# Shaping a Minibinder for a VRR-NUC Domain-Containing Protein

A methionine lies on a β-strand of the target, a VRR-NUC domain-containing protein. Its flexible side chain joins phenylalanines and leucines in a hydrophobic surface edged by glycine-containing loops.

Target sequence: MREREIEQKLKKETEKQRGMCFKFLSSVSGVPDRILLLPGGLVIFVELKKEGEKPRKLQEVQMRKIRELGFRVRVVDSEQGIQELMREIEDWKS

Starting minibinder, 88 residues: SNKSAIAAGIAAVAFAQQFAEDEEDKKYLKNIEEMAKLIAKKVGKKVVVDILLEVYEEEGLSKKEKLERLLKKLREKEEKNGIEFKPQ

This is the structural model for those sequences.
Amino acid sequence: MREREIEQKLKKETEKQRGMCFKFLSSVSGVPDRILLLPGGLVIFVELKKEGEKPRKLQEVQMRKIRELGFRVRVVDSEQGIQELMREIEDWKS
Amino acid sequence: SNKSAIAAGIAAVAFAQQFAEDEEDKKYLKNIEEMAKLIAKKVGKKVVVDILLEVYEEEGLSKKEKLERLLKKLREKEEKNGIEFKPQ
């Protein structure tokens, strides 16, 4: 699955959860490129990769910093990763 | 808390960036970030995220109108909660 296809699927699945998925435009290098906003105040940062691709080292550093602040940060490179993320959101809502 | 304020600021800027088209629009981004942080610190990030979703779902607005509506809702929330913010 190509990155654009993963992006479109992630956006669609997030909207089914009554949320939004949009591009995060930042001057800070290495931050995740997507943000999910869900009703009730859930914010999840997502780094999209094409299947099998790993985050660069700078991305790993920034994701760690964001996690240390208490945010959820996920790497998504497949439809399975999208479904796991949707399950996480459903569990949070419960 | 400070985590809620940071989350709210980041979320609000990310949201507003979708609608910022020119340099005048981009000047609002810093103000939106600070407004969201102050509101979230006082009443929680849930309130800020819900405002963003309300603006997103409102139909018939241009990108510039969505930015204006966001600013209006944030200012109203500030006033309701006694928050003073002076834009730069």

All structures and changes in binding described here are predictions, not measurements.

The binder presents two helices. On helix 1, Ile6 and Ala7 rest on target Phe71, Ile10 on target Phe24 and Phe45, and Phe15 on target Met20 and Phe22. Helix 3 covers target Met20, Leu37 and the loop from Pro39 to Gly41. Each design is made from, and compared with, the best one so far, called the working design.

## 1. Positions 10, 18 and 53

The design p.Ile10Arg/p.Gln18Ile/p.Leu53Phe ranks lower than the starting binder. It yields no reliable bound structure, so its contacts are unknown. Arginine may be poorly suited to replace binder Ile10 against target Phe24 and Phe45, and isoleucine lacks the amide with which binder Gln18 can bond to the target Lys23 backbone. No single substitution can be blamed.

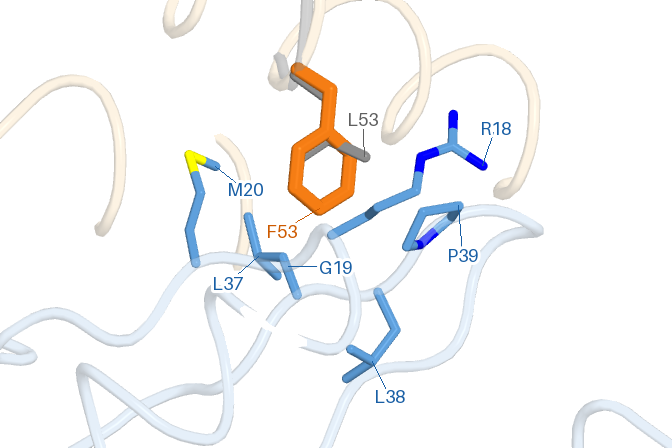
The p.Leu53Phe site, with the variant laid onto the earlier pose, shows the old side chain in gray, the new in orange and target residues, including Met20 and Pro39, in blue. Only one of the repeated predictions is pictured each time, with dashes for its possible hydrogen bonds; a bond that most other predictions lack is treated as absent in the text.

## 2. Position 57

With p.Glu57Tyr, predicted binding is greatly improved. The glutamate on helix 3 has no stable target contact, whereas tyrosine lies against target Arg18 and Gly19 and hydrogen-bonds to the Gly19 backbone. Glycine leaves its backbone accessible, which probably suits a flat ring tipped with a hydroxyl. Binder Asp50 also gains a hydrogen bond to the target Gly40 backbone. This becomes the working design.

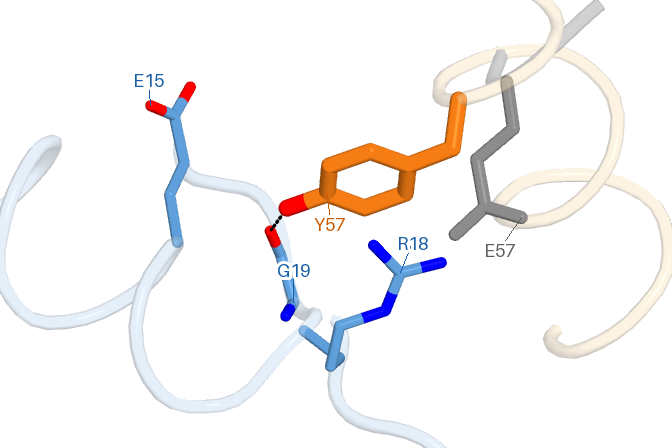
The substitution p.Glu57Tyr is shown beside target Glu15, Arg18 and Gly19.

## 3. Positions 41, 43 and 57

Combining p.Lys41Glu/p.Val43Pro/p.Tyr57Glu greatly reduces predicted binding. The binder cannot be placed with confidence. Restoring glutamate removes the ring that meets target Arg18 and Gly19. Binder positions 41 and 43 have no lasting target contact beforehand, but proline may distort helix 2, where both sit.

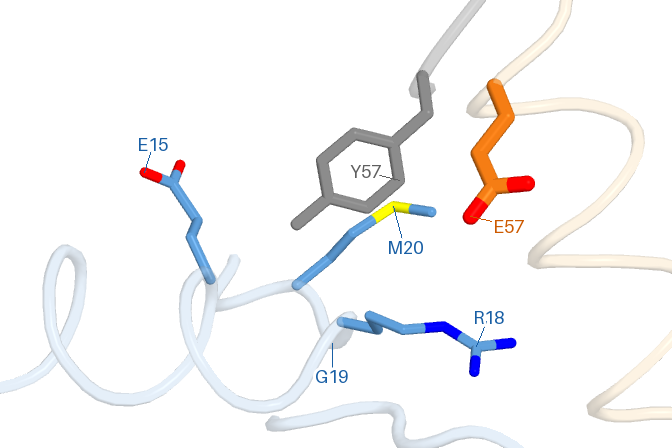
Target Glu15, Arg18, Gly19 and Met20 appear with p.Tyr57Glu.

## 4. Positions 3, 15 and 57

The design p.Lys3Asn/p.Phe15Ile/p.Tyr57Leu ranks far lower. No dependable complex emerges. The binder gives up aromatic rings over target Met20 and Phe22 and beside target Gly19, a plausible cause, although their loss cannot be separated from the change at binder Lys3.

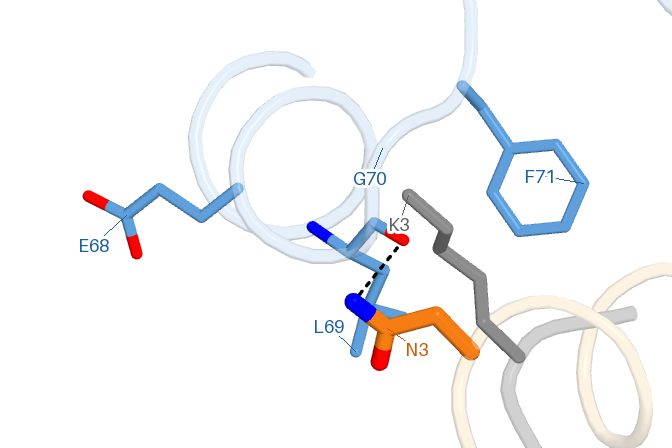
The p.Lys3Asn site is drawn with target Leu69, Gly70 and Phe71.

## 5. Position 53

On its own, p.Leu53Phe greatly reduces predicted binding. Phenylalanine touches the same target residues as leucine: Gly19, Met20, Leu37, Leu38 and Pro39. Nearby, however, binder Leu52 loses target Leu37, and binder Tyr56 loses its hydrogen bond to target Glu15. The larger ring may push its helix 3 neighbors out of position.

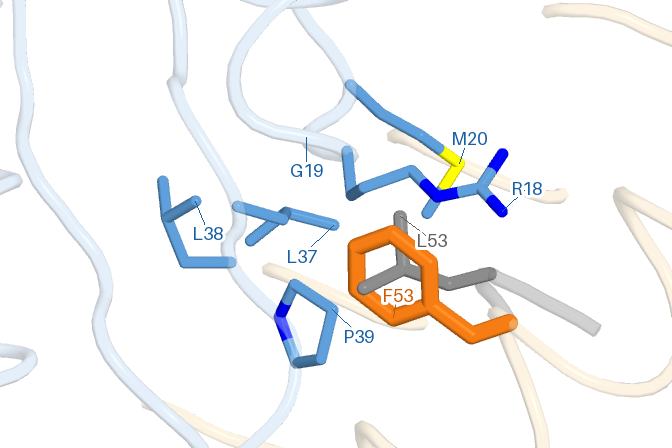
The substitution p.Leu53Phe appears among target Met20, Leu37, Leu38 and Pro39.

## 6. Positions 14, 19 and 71

The design p.Ala14Gly/p.Phe19Leu/p.Leu71Ile ranks higher. On helix 1, Ala14 rests on target Phe22, while glycine only grazes target Phe22, Lys23 and Phe24. Binder positions 19 and 71 make no stable target contact before or after, and binder Tyr56 gains packing against target Glu15. Removing a methyl group might let the helix settle, but the contacts do not establish a cause. All three substitutions join Tyr57 in the working design.

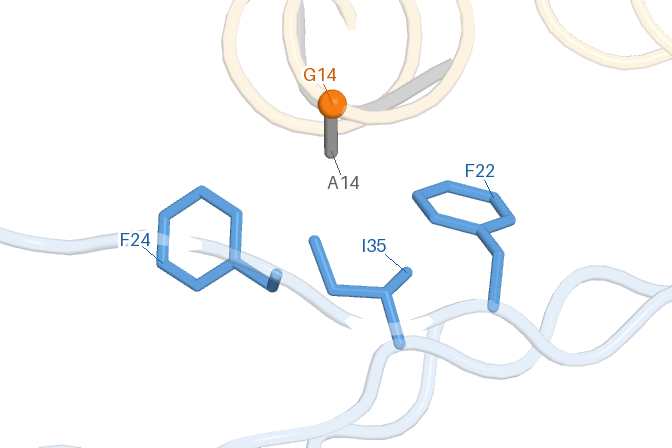
Target Phe22, Phe24 and Ile35 are shown around p.Ala14Gly.

## 7. Positions 11, 18 and 57

Predicted binding is greatly reduced by p.Ala11Ile/p.Gln18Tyr/p.Tyr57Gln. Binder residue 11 trades target Leu37 for Val43 and Phe71. Binder Tyr18 keeps contact with target Phe22 but lacks the bond to the Lys23 backbone. Binder Gln57 bonds to the target Arg18 backbone without reproducing tyrosine's packing. Any of these changes could contribute.

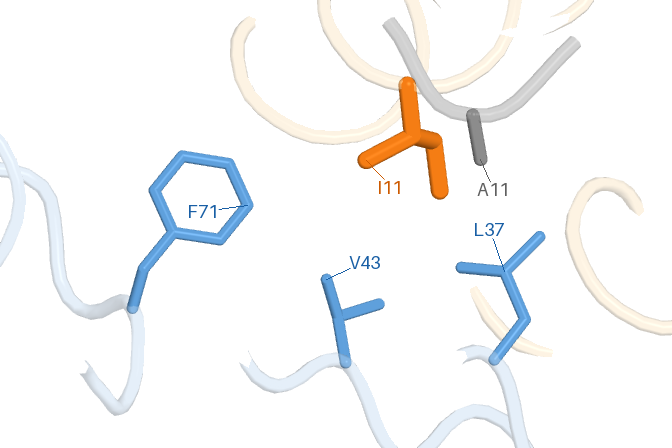
The p.Ala11Ile site appears with target Leu37, Val43 and Phe71.

## 8. Position 11

The single substitution p.Ala11Met ranks lower. Methionine keeps alanine's contact with target Leu37 and reaches target Val43, while binder Asp50 loses its bond to the target Gly40 backbone. The longer side chain may fit only by shifting the binder, so touching more of the target need not help.

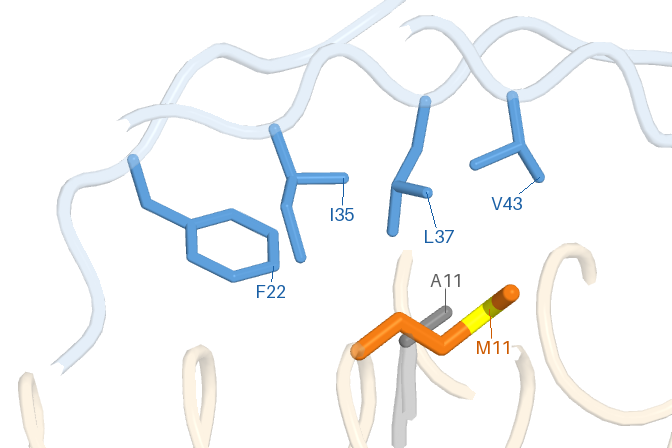
The substitution p.Ala11Met is drawn with target Phe22, Ile35, Leu37 and Val43.

## 9. Positions 3, 14 and 49

With p.Lys3Phe/p.Gly14Phe/p.Val49Asp, the design ranks far lower. Its placement on the target is uncertain. A ring at binder position 14 could crowd target Phe22 and Phe24, and aspartate puts a charge where binder Val49 meets target Gly41. The effect of replacing binder Lys3, beside target Leu69, is unresolved.

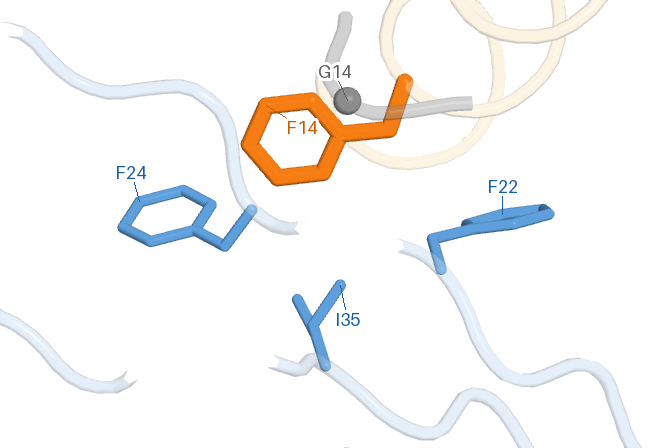
Target Phe22, Phe24 and Ile35 appear beside p.Gly14Phe.

## 10. Position 46

Predicted binding is essentially unchanged by p.Lys46Glu. Both side chains lie against target Gly40, suggesting that charge matters little at this helix 3 position. Binder Tyr57 loses its packing against target Gly19 without evident cost. The working design keeps lysine.

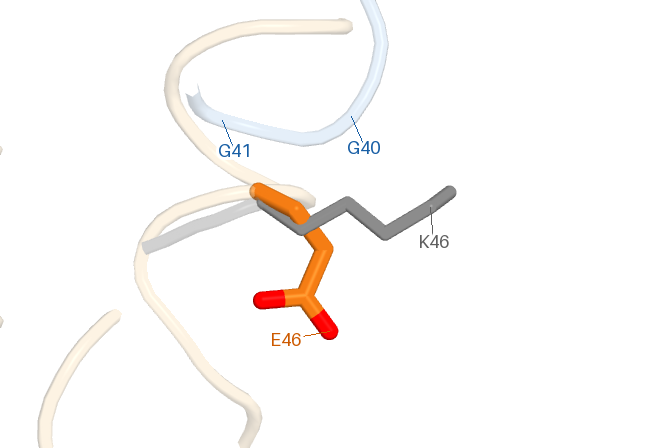
The p.Lys46Glu site is shown with target Gly40 and Gly41.

## 11. Position 50

The design p.Asp50Asn ranks about level and is not carried forward. Asparagine preserves the hydrogen bond to the target Gly40 backbone, so that interaction appears not to need a negative charge.

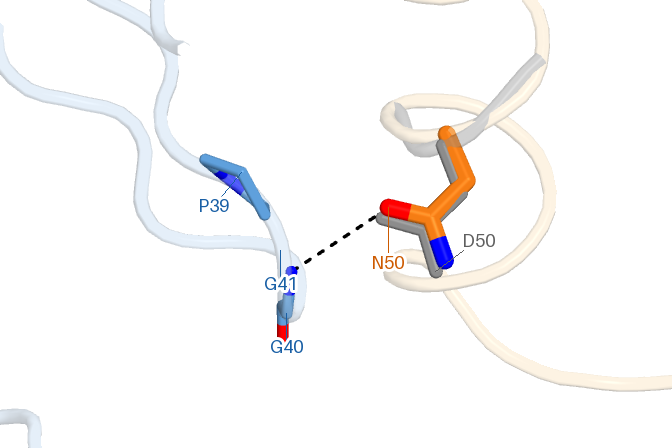
Target Pro39, Gly40 and Gly41 are drawn beside p.Asp50Asn.

## 12. Position 52

The substitution p.Leu52Lys greatly reduces predicted binding. Leucine on helix 3 sits against target Leu37, whereas the lysine variant has no trustworthy bound arrangement. A likely reason is the cost of stripping water from a charged group to place it on a hydrophobic surface.

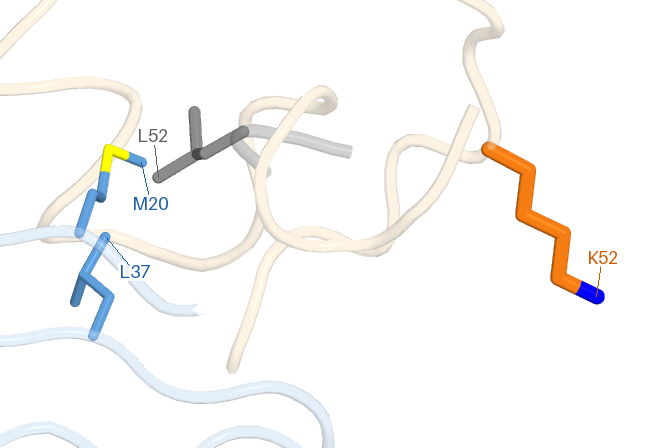
The p.Leu52Lys variant is laid onto the earlier pose beside target Met20 and Leu37.

## 13. Positions 3, 11 and 56

The combination p.Lys3Asn/p.Ala11Gly/p.Tyr56Lys ranks lower. Binder Lys56 still touches target Met20 and replaces tyrosine's hydrogen bond to target Glu15 with a salt bridge, while binder Asn3 bonds to the target Leu69 backbone. However, binder Gly11 scarcely reaches target Leu37, binder Leu52 loses that residue, and binder Gln18 loses its backbone bond. The new polar interactions apparently do not repay these losses.

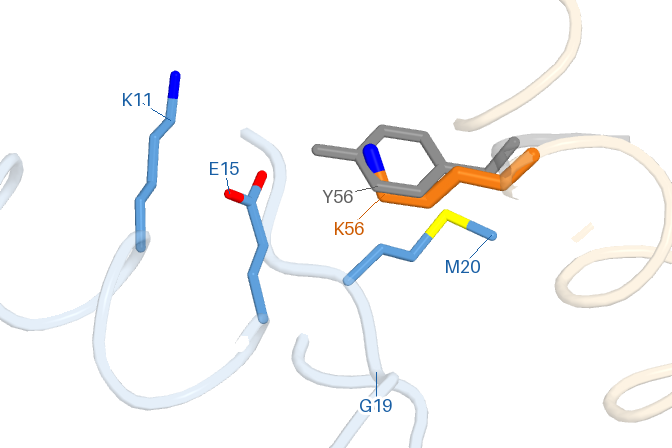
The substitution p.Tyr56Lys appears with target Lys11, Glu15 and Met20.

## 14. Position 53

With p.Leu53Tyr, predicted binding is greatly reduced. Leucine fits among target Gly19, Met20, Leu38 and Pro39, but tyrosine meets only Arg18 and Pro39. Binder Leu52 also loses target Leu37, and binder Tyr57 loses target Arg18. As with phenylalanine, an aromatic ring seems too bulky for this space.

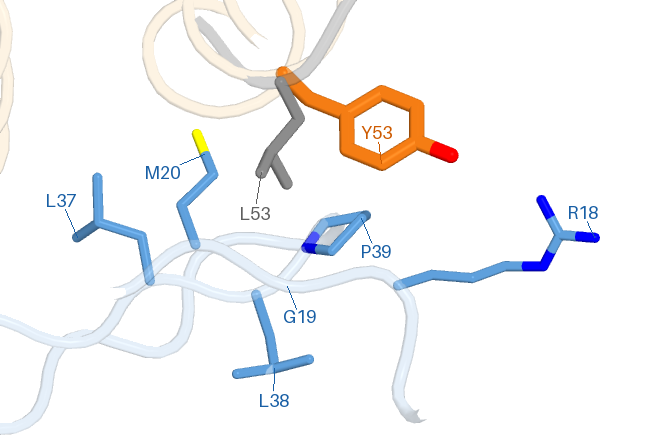
Target Arg18, Met20, Leu38 and Pro39 are shown with p.Leu53Tyr.

## 15. Position 46

The substitution p.Lys46Ser leaves predicted binding about the same and is not retained. Serine still touches target Gly40, though binder Tyr56 loses its packing against target Glu15. Taken with the glutamate result, this suggests that neither length nor charge is critical here.

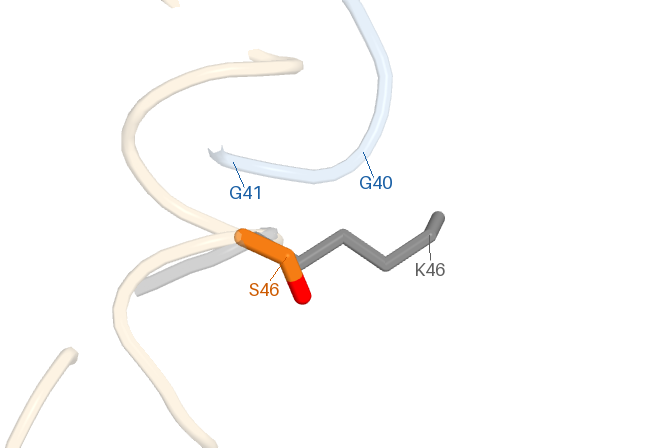
The p.Lys46Ser site appears beside target Gly40 and Gly41.

## 16. Positions 10, 15 and 50

The design p.Ile10Trp/p.Phe15Thr/p.Asp50Thr ranks far lower. Tryptophan retains isoleucine's contacts with target Phe24 and Phe45, while binder Thr15 keeps target Met20 but loses Phe22. Hydrogen bonds from binder positions 18 and 50 to the target backbone disappear. Thinner coverage of target Phe22 is one possible cause, and crowding by tryptophan is another.

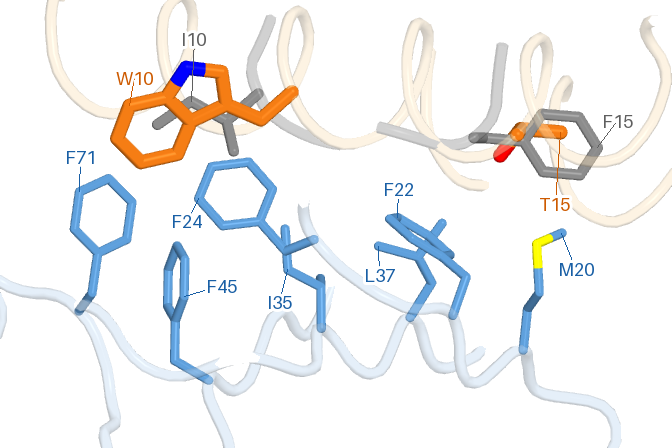
The substitutions p.Ile10Trp/p.Phe15Thr are drawn with target Met20, Phe22, Phe24 and Phe45.

## 17. Position 56

Predicted binding is reduced by p.Tyr56Trp. Tryptophan stays against target Met20 but loses both the packing and the hydrogen bond with target Glu15. Tyrosine probably suits this boundary because it offers a ring to the methionine and a well-placed hydroxyl to the glutamate, a pairing that neither tryptophan nor lysine supplies.

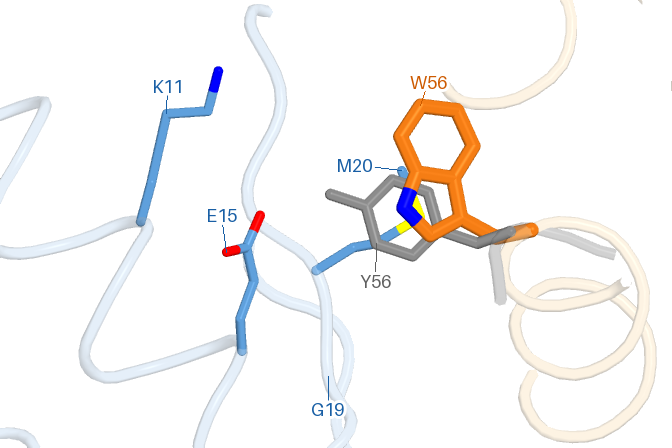
Target Lys11, Glu15, Gly19 and Met20 appear around p.Tyr56Trp.

## 18. Positions 13, 18 and 50

With p.Val13Ser/p.Gln18Asn/p.Asp50Asn, predicted binding is essentially unchanged, and the working design stands. Binder position 13 has no stable target contact in either form. Binder Asn18, though shorter than glutamine, still meets target Phe22 and bonds to the Lys23 backbone. Binder Asn50 now only brushes target Pro39 and Gly40, suggesting that its hydrogen bond is dispensable.

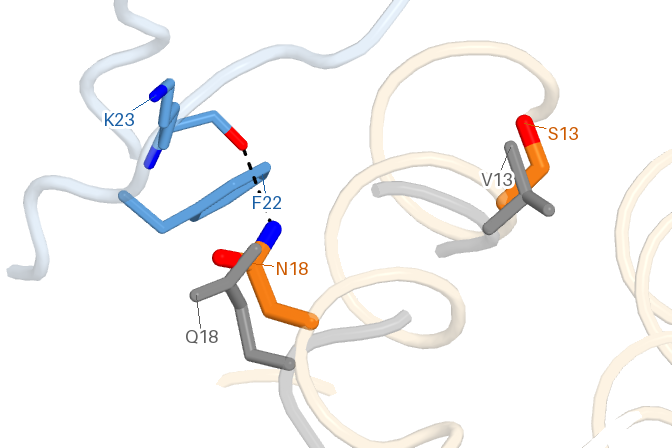
The substitutions p.Gln18Asn/p.Val13Ser are shown with target Phe22 and Lys23.

## The resulting binder

The best overall is design 6, which carries p.Ala14Gly/p.Phe19Leu/p.Glu57Tyr/p.Leu71Ile. It ranks far higher than the starting binder, and its interface is predicted with confidence.

Final sequence: SNKSAIAAGIAAVGFAQQLAEDEEDKKYLKNIEEMAKLIAKKVGKKVVVDILLEVYYEEGLSKKEKLERLIKKLREKEEKNGIEFKPQ

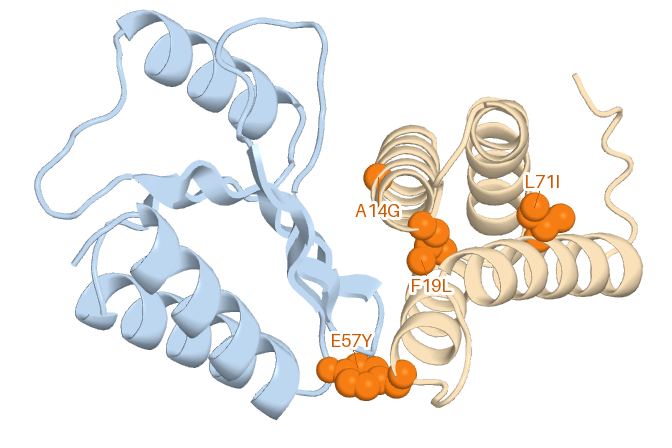
The whole final complex shows the target in pale blue, the binder in pale orange and the side chains that differ from the start as orange spheres.

## What this target wants from a binder

The predictions favor closely fitted hydrophobic side chains over the target's strands, bordered by hydrogen bonds. On binder helix 3, the clearest gain comes from Tyr57, which packs against target Arg18 and Gly19 and bonds to the Gly19 backbone. Single substitutions also support binder Tyr56 between target Glu15 and Met20, binder Leu53 beside target Met20 and Pro39, and binder Leu52 against target Leu37.

On helix 1, the favored design has a small Ala11 against target Leu37, hydrophobic Ile10 and Phe15 over the target's phenylalanines, and an amide at position 18 for the target Lys23 backbone. It also keeps position 14 small. Apart from position 11, these preferences rest on combined substitutions and are less certain. Binder position 46 tolerates glutamate or serine, and position 50 tolerates asparagine.

In the binder, the predictions disfavor aromatic rings at position 53, lysine at 52, tryptophan at 56, extra bulk at 11 and the loss of tyrosine at 57.